# Side-chain replacements in a minibinder against an L,D-transpeptidase

The target is an L,D-transpeptidase from Gammaproteobacteria, possibly a single domain of the protein.

Target sequence: MNSIHKIFLSSIILILSSCASNGSFFTSGDPDGDGITKGHGYYVKQRTATGNKVFIFDPRHRSWAAYNENGRLVNTGKGSGGKNWCADIGRSCKTKEGTYQVVREGSAECKSGKYPIKTNGGAPMPYCMHFGHEGYAIHASKDVPDDRNASHGCVRVTLKSAKWLNHDFIDVGTTVIIHPYE

The binder is a 64-residue miniprotein with two helices.

Starting binder: MRRREGYSDEEDDEYNRILFRMKARDFREAGYSRDMARRLAAALVDLDERNFRAGYPSGFTIWV

Structure prediction before any mutation:
């Protein structure tokens, strides 16, 4: 009976038919803390193991989940992905759904090589973890709103989350799955 | 006054120290002395924090 958080939405079993075997779902009461609470609402505790670590970002729930090599959920947190429309560049900034691999990691002092466009980069991206080949990264941000995807395409996470992901979870080759916006 | 959701005061301070180090290095690379680079970096981070708390966009975050 470890958590007051785990029991309160047991009626979620029916959502199970769409993405989970145990009917867990994310709650707003603990966005960065107890990953079990968030995973209980949306992320299943166990997925089919692939032998790789997996990071999942869900732009509909603005949350991420970390699964170890055995397919076990080990952490979750809030995140903010690319916004539907970026007026400054006249197109969508949605983080493209798909499966990617982490290709490199940066330090606390990682910078964008692209943004701002007028300076050909320099925007801070602490603890960046670049994935795929289209310029996407997971990184810390001061602005990780609960209610929207706000970036130019990267996955924003809190500083606490980025440190844990960069130092303790993600390696080059970690699988990154971006869920659909719809 | 706006607060960063999911950030403790300690976490805000740590993030601002990271920004400070990055900007001080930027100013050093632009040719400023160590003392001037640190003063300029501190001023930028302070301005950004005041703008964020007042509800204005952060110049450090809006790009990425």
């Amino acid at each position: 009976m470890n958590s007051i958080h785990k029991i309160f939405l047991s009626s979620i079993i029916l959502i199970l038919s769409s993405c989970a075997s145990n009917g867990s779902f994310f709650t707003s009461g603990d966005p960065d803390g107890d990953g079990i609470t968030k995973g209980h609402g949306y992320y299943v505790k166990q997925r089919t193991a692939t032998g790789n670590k997996v990071f999942i970002f869900d732009p509909r729930h603005r949350s991420w989940a970390a699964y170890n090599e055995n397919g076990r959920l080990v952490n979750t947190g809030k995140g903010s992905g690319g916004k539907n429309w970026c007026a400054d560049i006249g197109r969508s900034c949605k983080t493209k759904e798909g499966t990617y691999q982490v290709v490199r990691e940066g330090s606390a002092e990682c910078k964008s090589g692209k943004y701002p466009i007028k300076t050909n980069g320099g925007a801070p991206m602490p603890y960046c973890m670049h994935f795929g080949h289209e310029g996407y990264a997971i990184h810390a941000s001061k602005d990780v709103p609960d209610d929207r995807n706000a970036s130019h395409g990267c996955v924003r996470v809190t500083l606490k989350s980025a440190k844990w992901l960069n130092h303790d979870f993600i390696d080059v080759g970690t699988t990154v799955i971006i869920h659909p916006y719809e | 006054m706006r607060r960063r959701e999911g950030y403790s005061d300690e976490e805000d301070d740590e993030y601002n120290r990271i920004l400070f180090r990055m900007k001080a290095r930027d100013f050093r690379e632009a040719g400023y002395s160590r003392d001037m680079a640190r003063r300029l970096a501190a001023a930028l981070v302070d301005l950004d924090e005041r703008n964020f708390r007042a509800g204005y966009p952060s110049g450090f975050t809006i790009w990425v």

The site consists mostly of loops, including target residues 108–112, 123–127 and 141–146, with a few strand and helix residues alongside. Each round makes replacements in the running best, initially the starting binder, and compares the variant with it. All structures and outcomes here are computed, and none has been measured.

## Round 1: E11->D/E49->L

Problem: Binder E11 rests against target L159 and K160, hydrogen-bonding to the K160 backbone. Binder E49 forms a salt bridge with target K142. Is the E11->D/E49->L variant predicted to be better, worse or tied?

Solution: Tied, so the running best stays. Both new side chains only graze their old partners, while binder F52 settles against target K142. Neither glutamate seems indispensable.

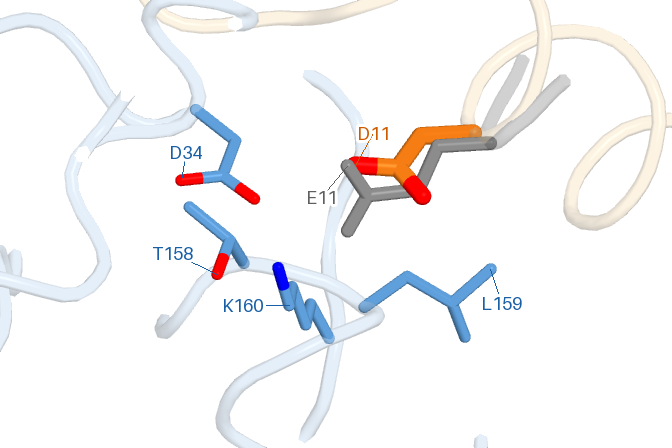
E11->D near target T158, L159 and K160, with the old side chain gray, the new one orange and target residues blue. These views use one predicted model apiece and draw its polar contacts as dashes; a bond that most other predictions lack is treated as absent in the text.

## Round 2: M22->I/D26->E

Problem: Binder M22 lies against target E109, K111 and P124, and binder D26 pairs with K111. Say we make M22->I/D26->E. Is a gain, a loss or no real change in binding expected?

Solution: No real change is expected, and the variant is set aside. Isoleucine meets the same partners and glutamate keeps the salt bridge, probably because each preserves the original chemistry.

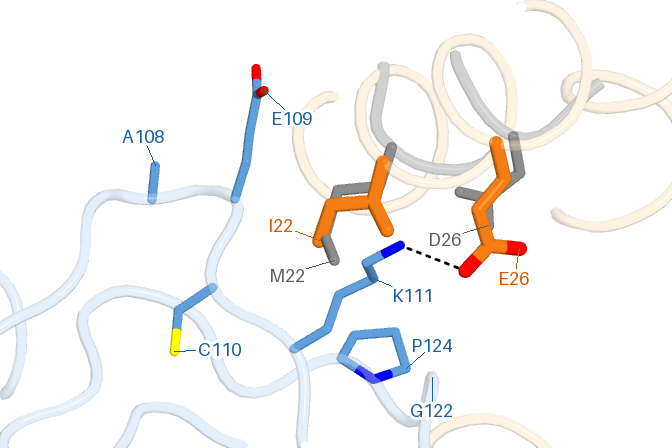
M22->I/D26->E beside target E109, K111 and P124.

## Round 3: R4->A/I18->E

Problem: Binder R4 lies against the like-charged target K142. Binder I18, in the first helix, contacts target A108 and P126. Rate the predicted effect of R4->A/I18->E: helps, hurts or neutral?

Solution: It hurts badly and is dropped. The complex can no longer be modelled with confidence. Forcing a charge against a nonpolar patch is a plausible cause, though R4->A may contribute.

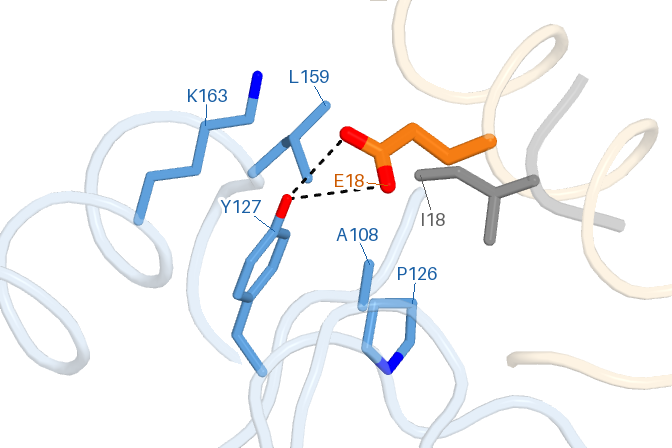
I18->E near target A108, P126 and L159.

## Round 4: E5->H/E14->I

Problem: Binder E5 hydrogen-bonds to target K78 and the D146 backbone, close to D146's negative charge. Binder E14 leans on target L159 and K163, forming a salt bridge with the latter. With E5->H/E14->I, is the binder predicted to hold on more firmly?

Solution: No, less firmly, so the running best stands. H5 keeps the backbone bond to target K78 and touches K142, but loses the D146 bond. I14 retains only target L159. The missing salt bridge may explain the loss.

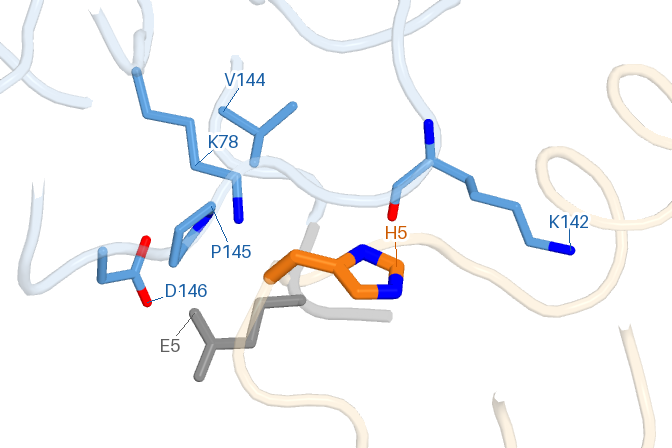
E5->H near target K78, K142 and D146.

## Round 5: E5->N/I18->N

Problem: Binder E5 bonds to target K78 and D146, while binder I18 covers target A108 and P126. Tag the prediction for E5->N/I18->N: better, worse or tie?

Solution: Far worse, and it is discarded. N5 exchanges its old bonds for one to the target K142 backbone, and N18 loses target P126. Both variants with a polar residue 18 fare badly, suggesting a need for nonpolar packing, although neither isolates that position.

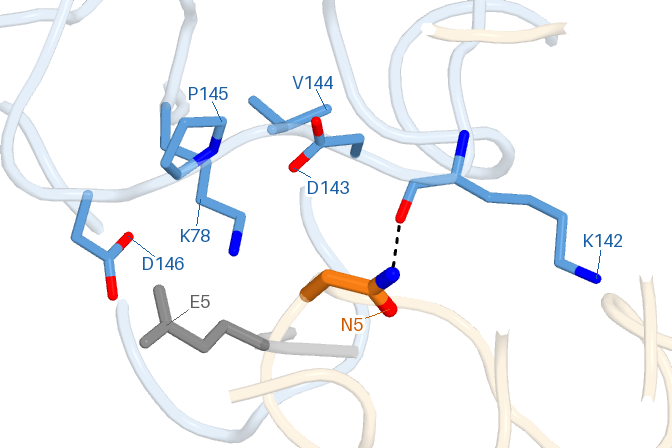
E5->N beside target K78, K142 and D146.

## Round 6: E14->G/F60->M

Problem: Binder E14 contacts target L159 and K163, and binder F60, in the C-terminal loop, touches target P124. Say we introduce E14->G/F60->M. Does predicted binding gain, lose or hold steady?

Solution: It loses heavily, with no reliable bound arrangement, and the variant is dropped. Glycine cannot form the salt bridge and tends to loosen helices. That would fit round 4, but F60->M could share the blame.

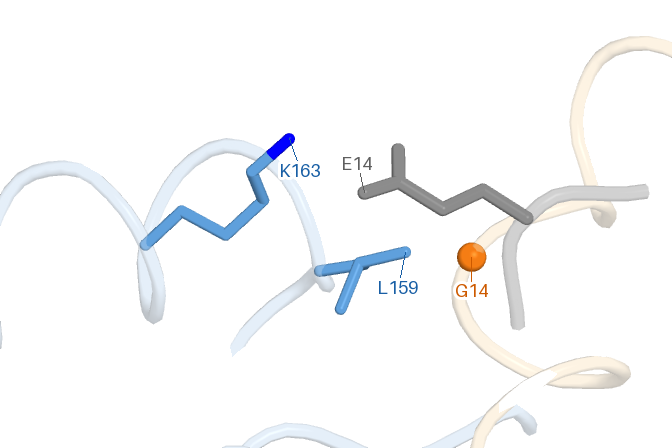
E14->G near target L159 and K163, with the variant overlaid on the earlier design's pose.

## Round 7: Y15->M/T61->S

Problem: Binder Y15 sits among target P126, A140, S141, K142 and L159, hydrogen-bonding to the A140 backbone. Binder T61 touches target K142 and bonds through its backbone to R156. Is Y15->M/T61->S predicted to help, hurt or be neutral?

Solution: It helps, and the variant becomes the running best. M15 gives up target P126 and the hydrogen bond but keeps the other partners. S61 retains the bond to target R156, and binder S58 now touches K142. Slimmer side chains may fit this area more easily, though neither replacement can be credited alone.

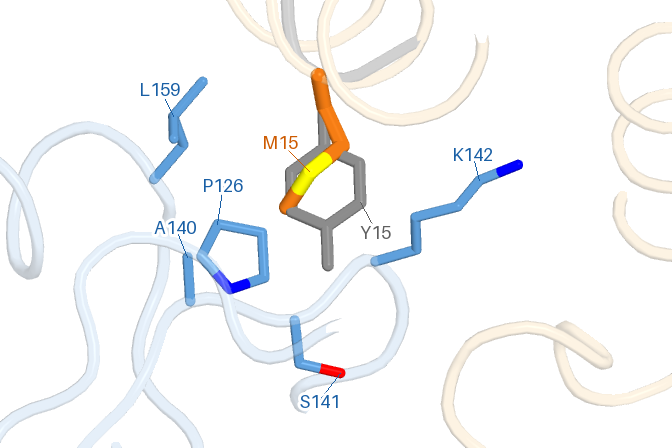
Y15->M among target P126, A140, S141, K142 and L159, with the old binder overlaid on the new pose.

## Round 8: G6->Q/Y7->L

Problem: Binder G6 only brushes target K78 and T158. Binder Y7 lies against target T158 and L159 and hydrogen-bonds to the S141 and L159 backbones. Would G6->Q/Y7->L give a firmer modelled hold?

Solution: No, about as firm as before, so it is not kept. Neither new residue keeps a lasting contact, the binder shifts, and its F52 meets target D143. The contacts do not clearly explain why losing the tyrosine costs so little.

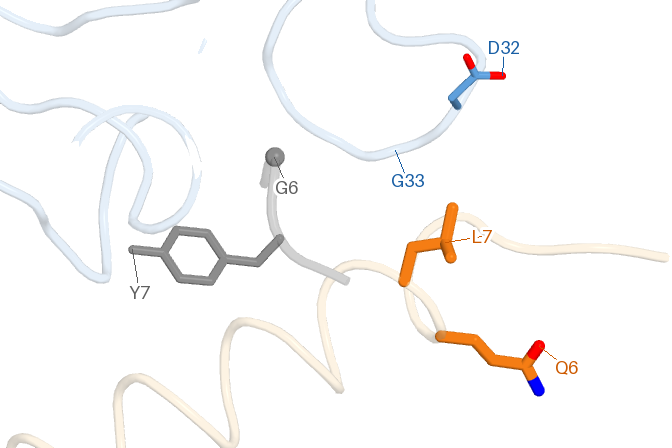
G6->Q/Y7->L near target D32 and G33, with the old binder overlaid on the new pose.

## Round 9: R3->P/L47->A

Problem: Neither binder R3, in the N-terminal loop, nor binder L47, in the second helix, consistently touches the target. Is R3->P/L47->A predicted to be better, worse or tied?

Solution: Tied, leaving the running best unchanged. The new residues also stay off the interface, which probably explains the tolerance.

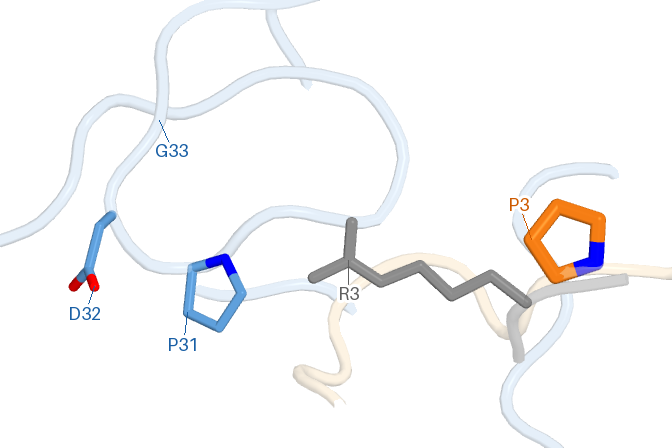
R3->P near target P31, D32 and G33.

## Round 10: R25->K/S61->D

Problem: Binder R25 forms a salt bridge with target E109, and the backbone of binder S61 bonds to target R156. Say we make R25->K/S61->D. Should we expect a gain, a loss or no real change?

Solution: No real change is predicted, and the pair is not carried forward. K25 loses the salt bridge. D61 keeps the target R156 bond and adds hydrogen bonds to S141 and the K142 and D143 backbones. The gains and the loss may cancel.

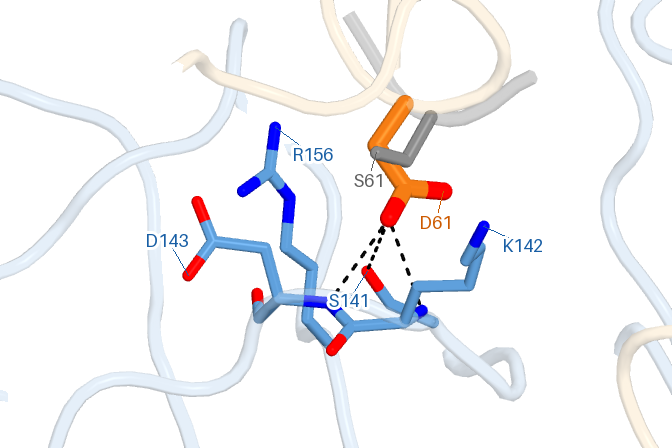
S61->D beside target S141, K142, D143 and R156.

## Round 11: K23->A/F27->R

Problem: In the first helix, binder K23 skims target G122 and P124, while binder F27 has no consistent partner on the target. Rate the prediction for K23->A/F27->R: helps, hurts or neutral?

Solution: Neutral, so the running best stays. Neither new residue engages the target, and there was apparently little to lose.

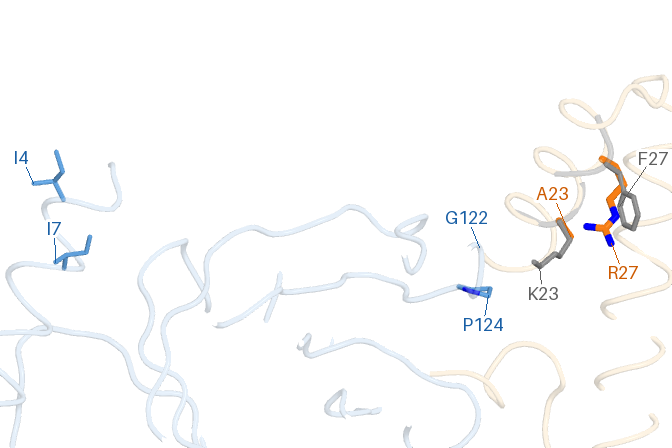
K23->A/F27->R near target I4, I7, G122 and P124.

## Round 12: E5->Y/F60->W

Problem: Binder E5 bonds through its backbone to target K78 and sits near the like-charged D146. Binder F60 now only grazes target P124 and K142. With E5->Y/F60->W, is the hold expected to be firmer?

Solution: No, about the same, and the variant is set aside. Y5 keeps the backbone bond and lies along target D143, V144 and P145, while W60 stays peripheral. Binder N16 loses its hydrogen bond to target K142, perhaps offsetting the added packing.

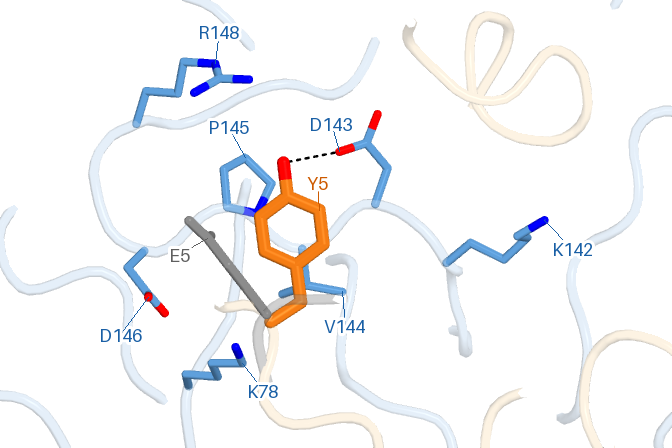
E5->Y near target K78, D143, V144, P145 and D146.

## Round 13: M22->N/G59->D

Problem: Binder M22 spans target E109, K111 and P124, whereas binder G59 makes no lasting target contact. Tag the prediction for M22->N/G59->D: better, worse or tie?

Solution: Far worse, and it is dropped. N22 trades its packing for a hydrogen bond to the target A108 backbone, and binder R21 loses its salt bridge to E109. Since isoleucine was tolerated, position 22 probably needs nonpolar bulk. D59 stays off the target but could also strain its loop.

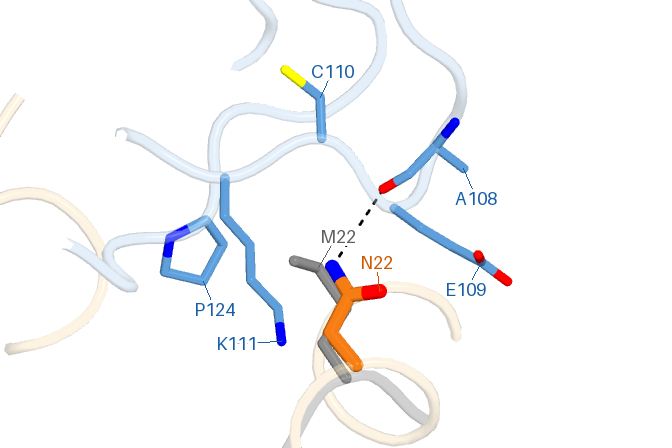
M22->N beside target A108, E109, K111 and P124.

## Round 14: L44->N/L47->D

Problem: Binder L44 and L47 lie in the second helix, without regular target contact. Say we introduce L44->N/L47->D. Is a gain, a loss or no real change predicted?

Solution: A loss, so the running best remains. The new residues still miss the target, yet the binder shifts and its D48 loses a salt bridge to target K142. Asparagine and aspartate suit helices poorly and may disturb the fold in a way that alanine at 47 did not.

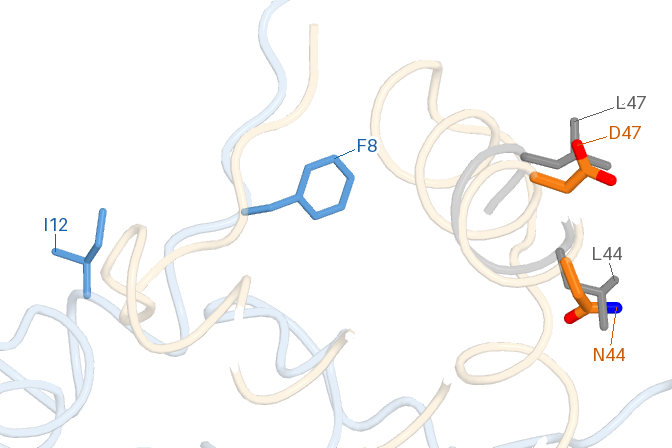
L44->N/L47->D shown with target F8 and I12.

## Round 15: R4->Q/F52->W

Problem: Binder R4 lies against target K142 and bonds to its backbone, bringing positive charges together. Binder F52, in the second helix, just reaches K142. Is R4->Q/F52->W predicted to help, hurt or be neutral?

Solution: It helps and becomes the running best. The binder shifts, with Q4 resting on target D143 and W52 lying against K142 while hydrogen-bonding to D143. Binder S58 and S61 also bond to D143. Relief of charge repulsion and tryptophan's hydrogen-bond donor may both contribute.

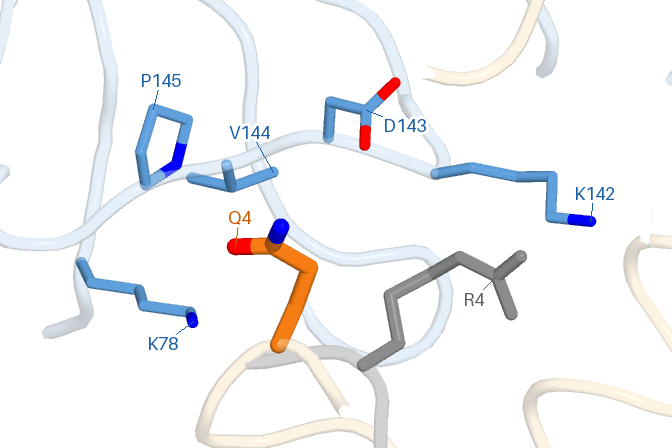
R4->Q near target K142, D143, V144 and P145.

## The resulting design

The overall best carries Y15->M/T61->S and R4->Q/F52->W. Its interface is confidently modelled, and it is predicted to bind far better than the starting binder.

Final binder: MRRQEGYSDEEDDEMNRILFRMKARDFREAGYSRDMARRLAAALVDLDERNWRAGYPSGFSIWV

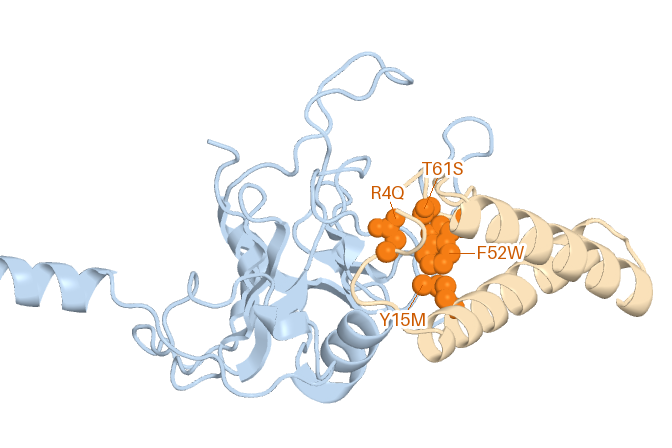
The final complex, with the target pale blue, the binder pale orange and side chains that differ from the start as orange spheres.

## What this target wants from a binder

The predictions favor a nonpolar face on the first helix: methionine at binder position 15 against target A140–K142 and L159, isoleucine at 18 against A108 and P126, and methionine or isoleucine at 22 against P124. Charged residues flank it, with binder E14 pairing with target K163, R21 with E109, and an acid at 26 with K111.

Around target K142 and D143, the favored design combines binder Q4, W52 and S61 with the acidic D48 and E49. Binder residues 62–64 reach target H152, P116 and the surface around Y115 and M125, but are never varied, so their needs remain untested.

Because all replacements come in pairs, advice on single positions is inference. The predictions argue against polar residues at binder 18 or 22, giving up the glutamate at 14, and replacing the leucines at 44 and 47 together with short polar side chains.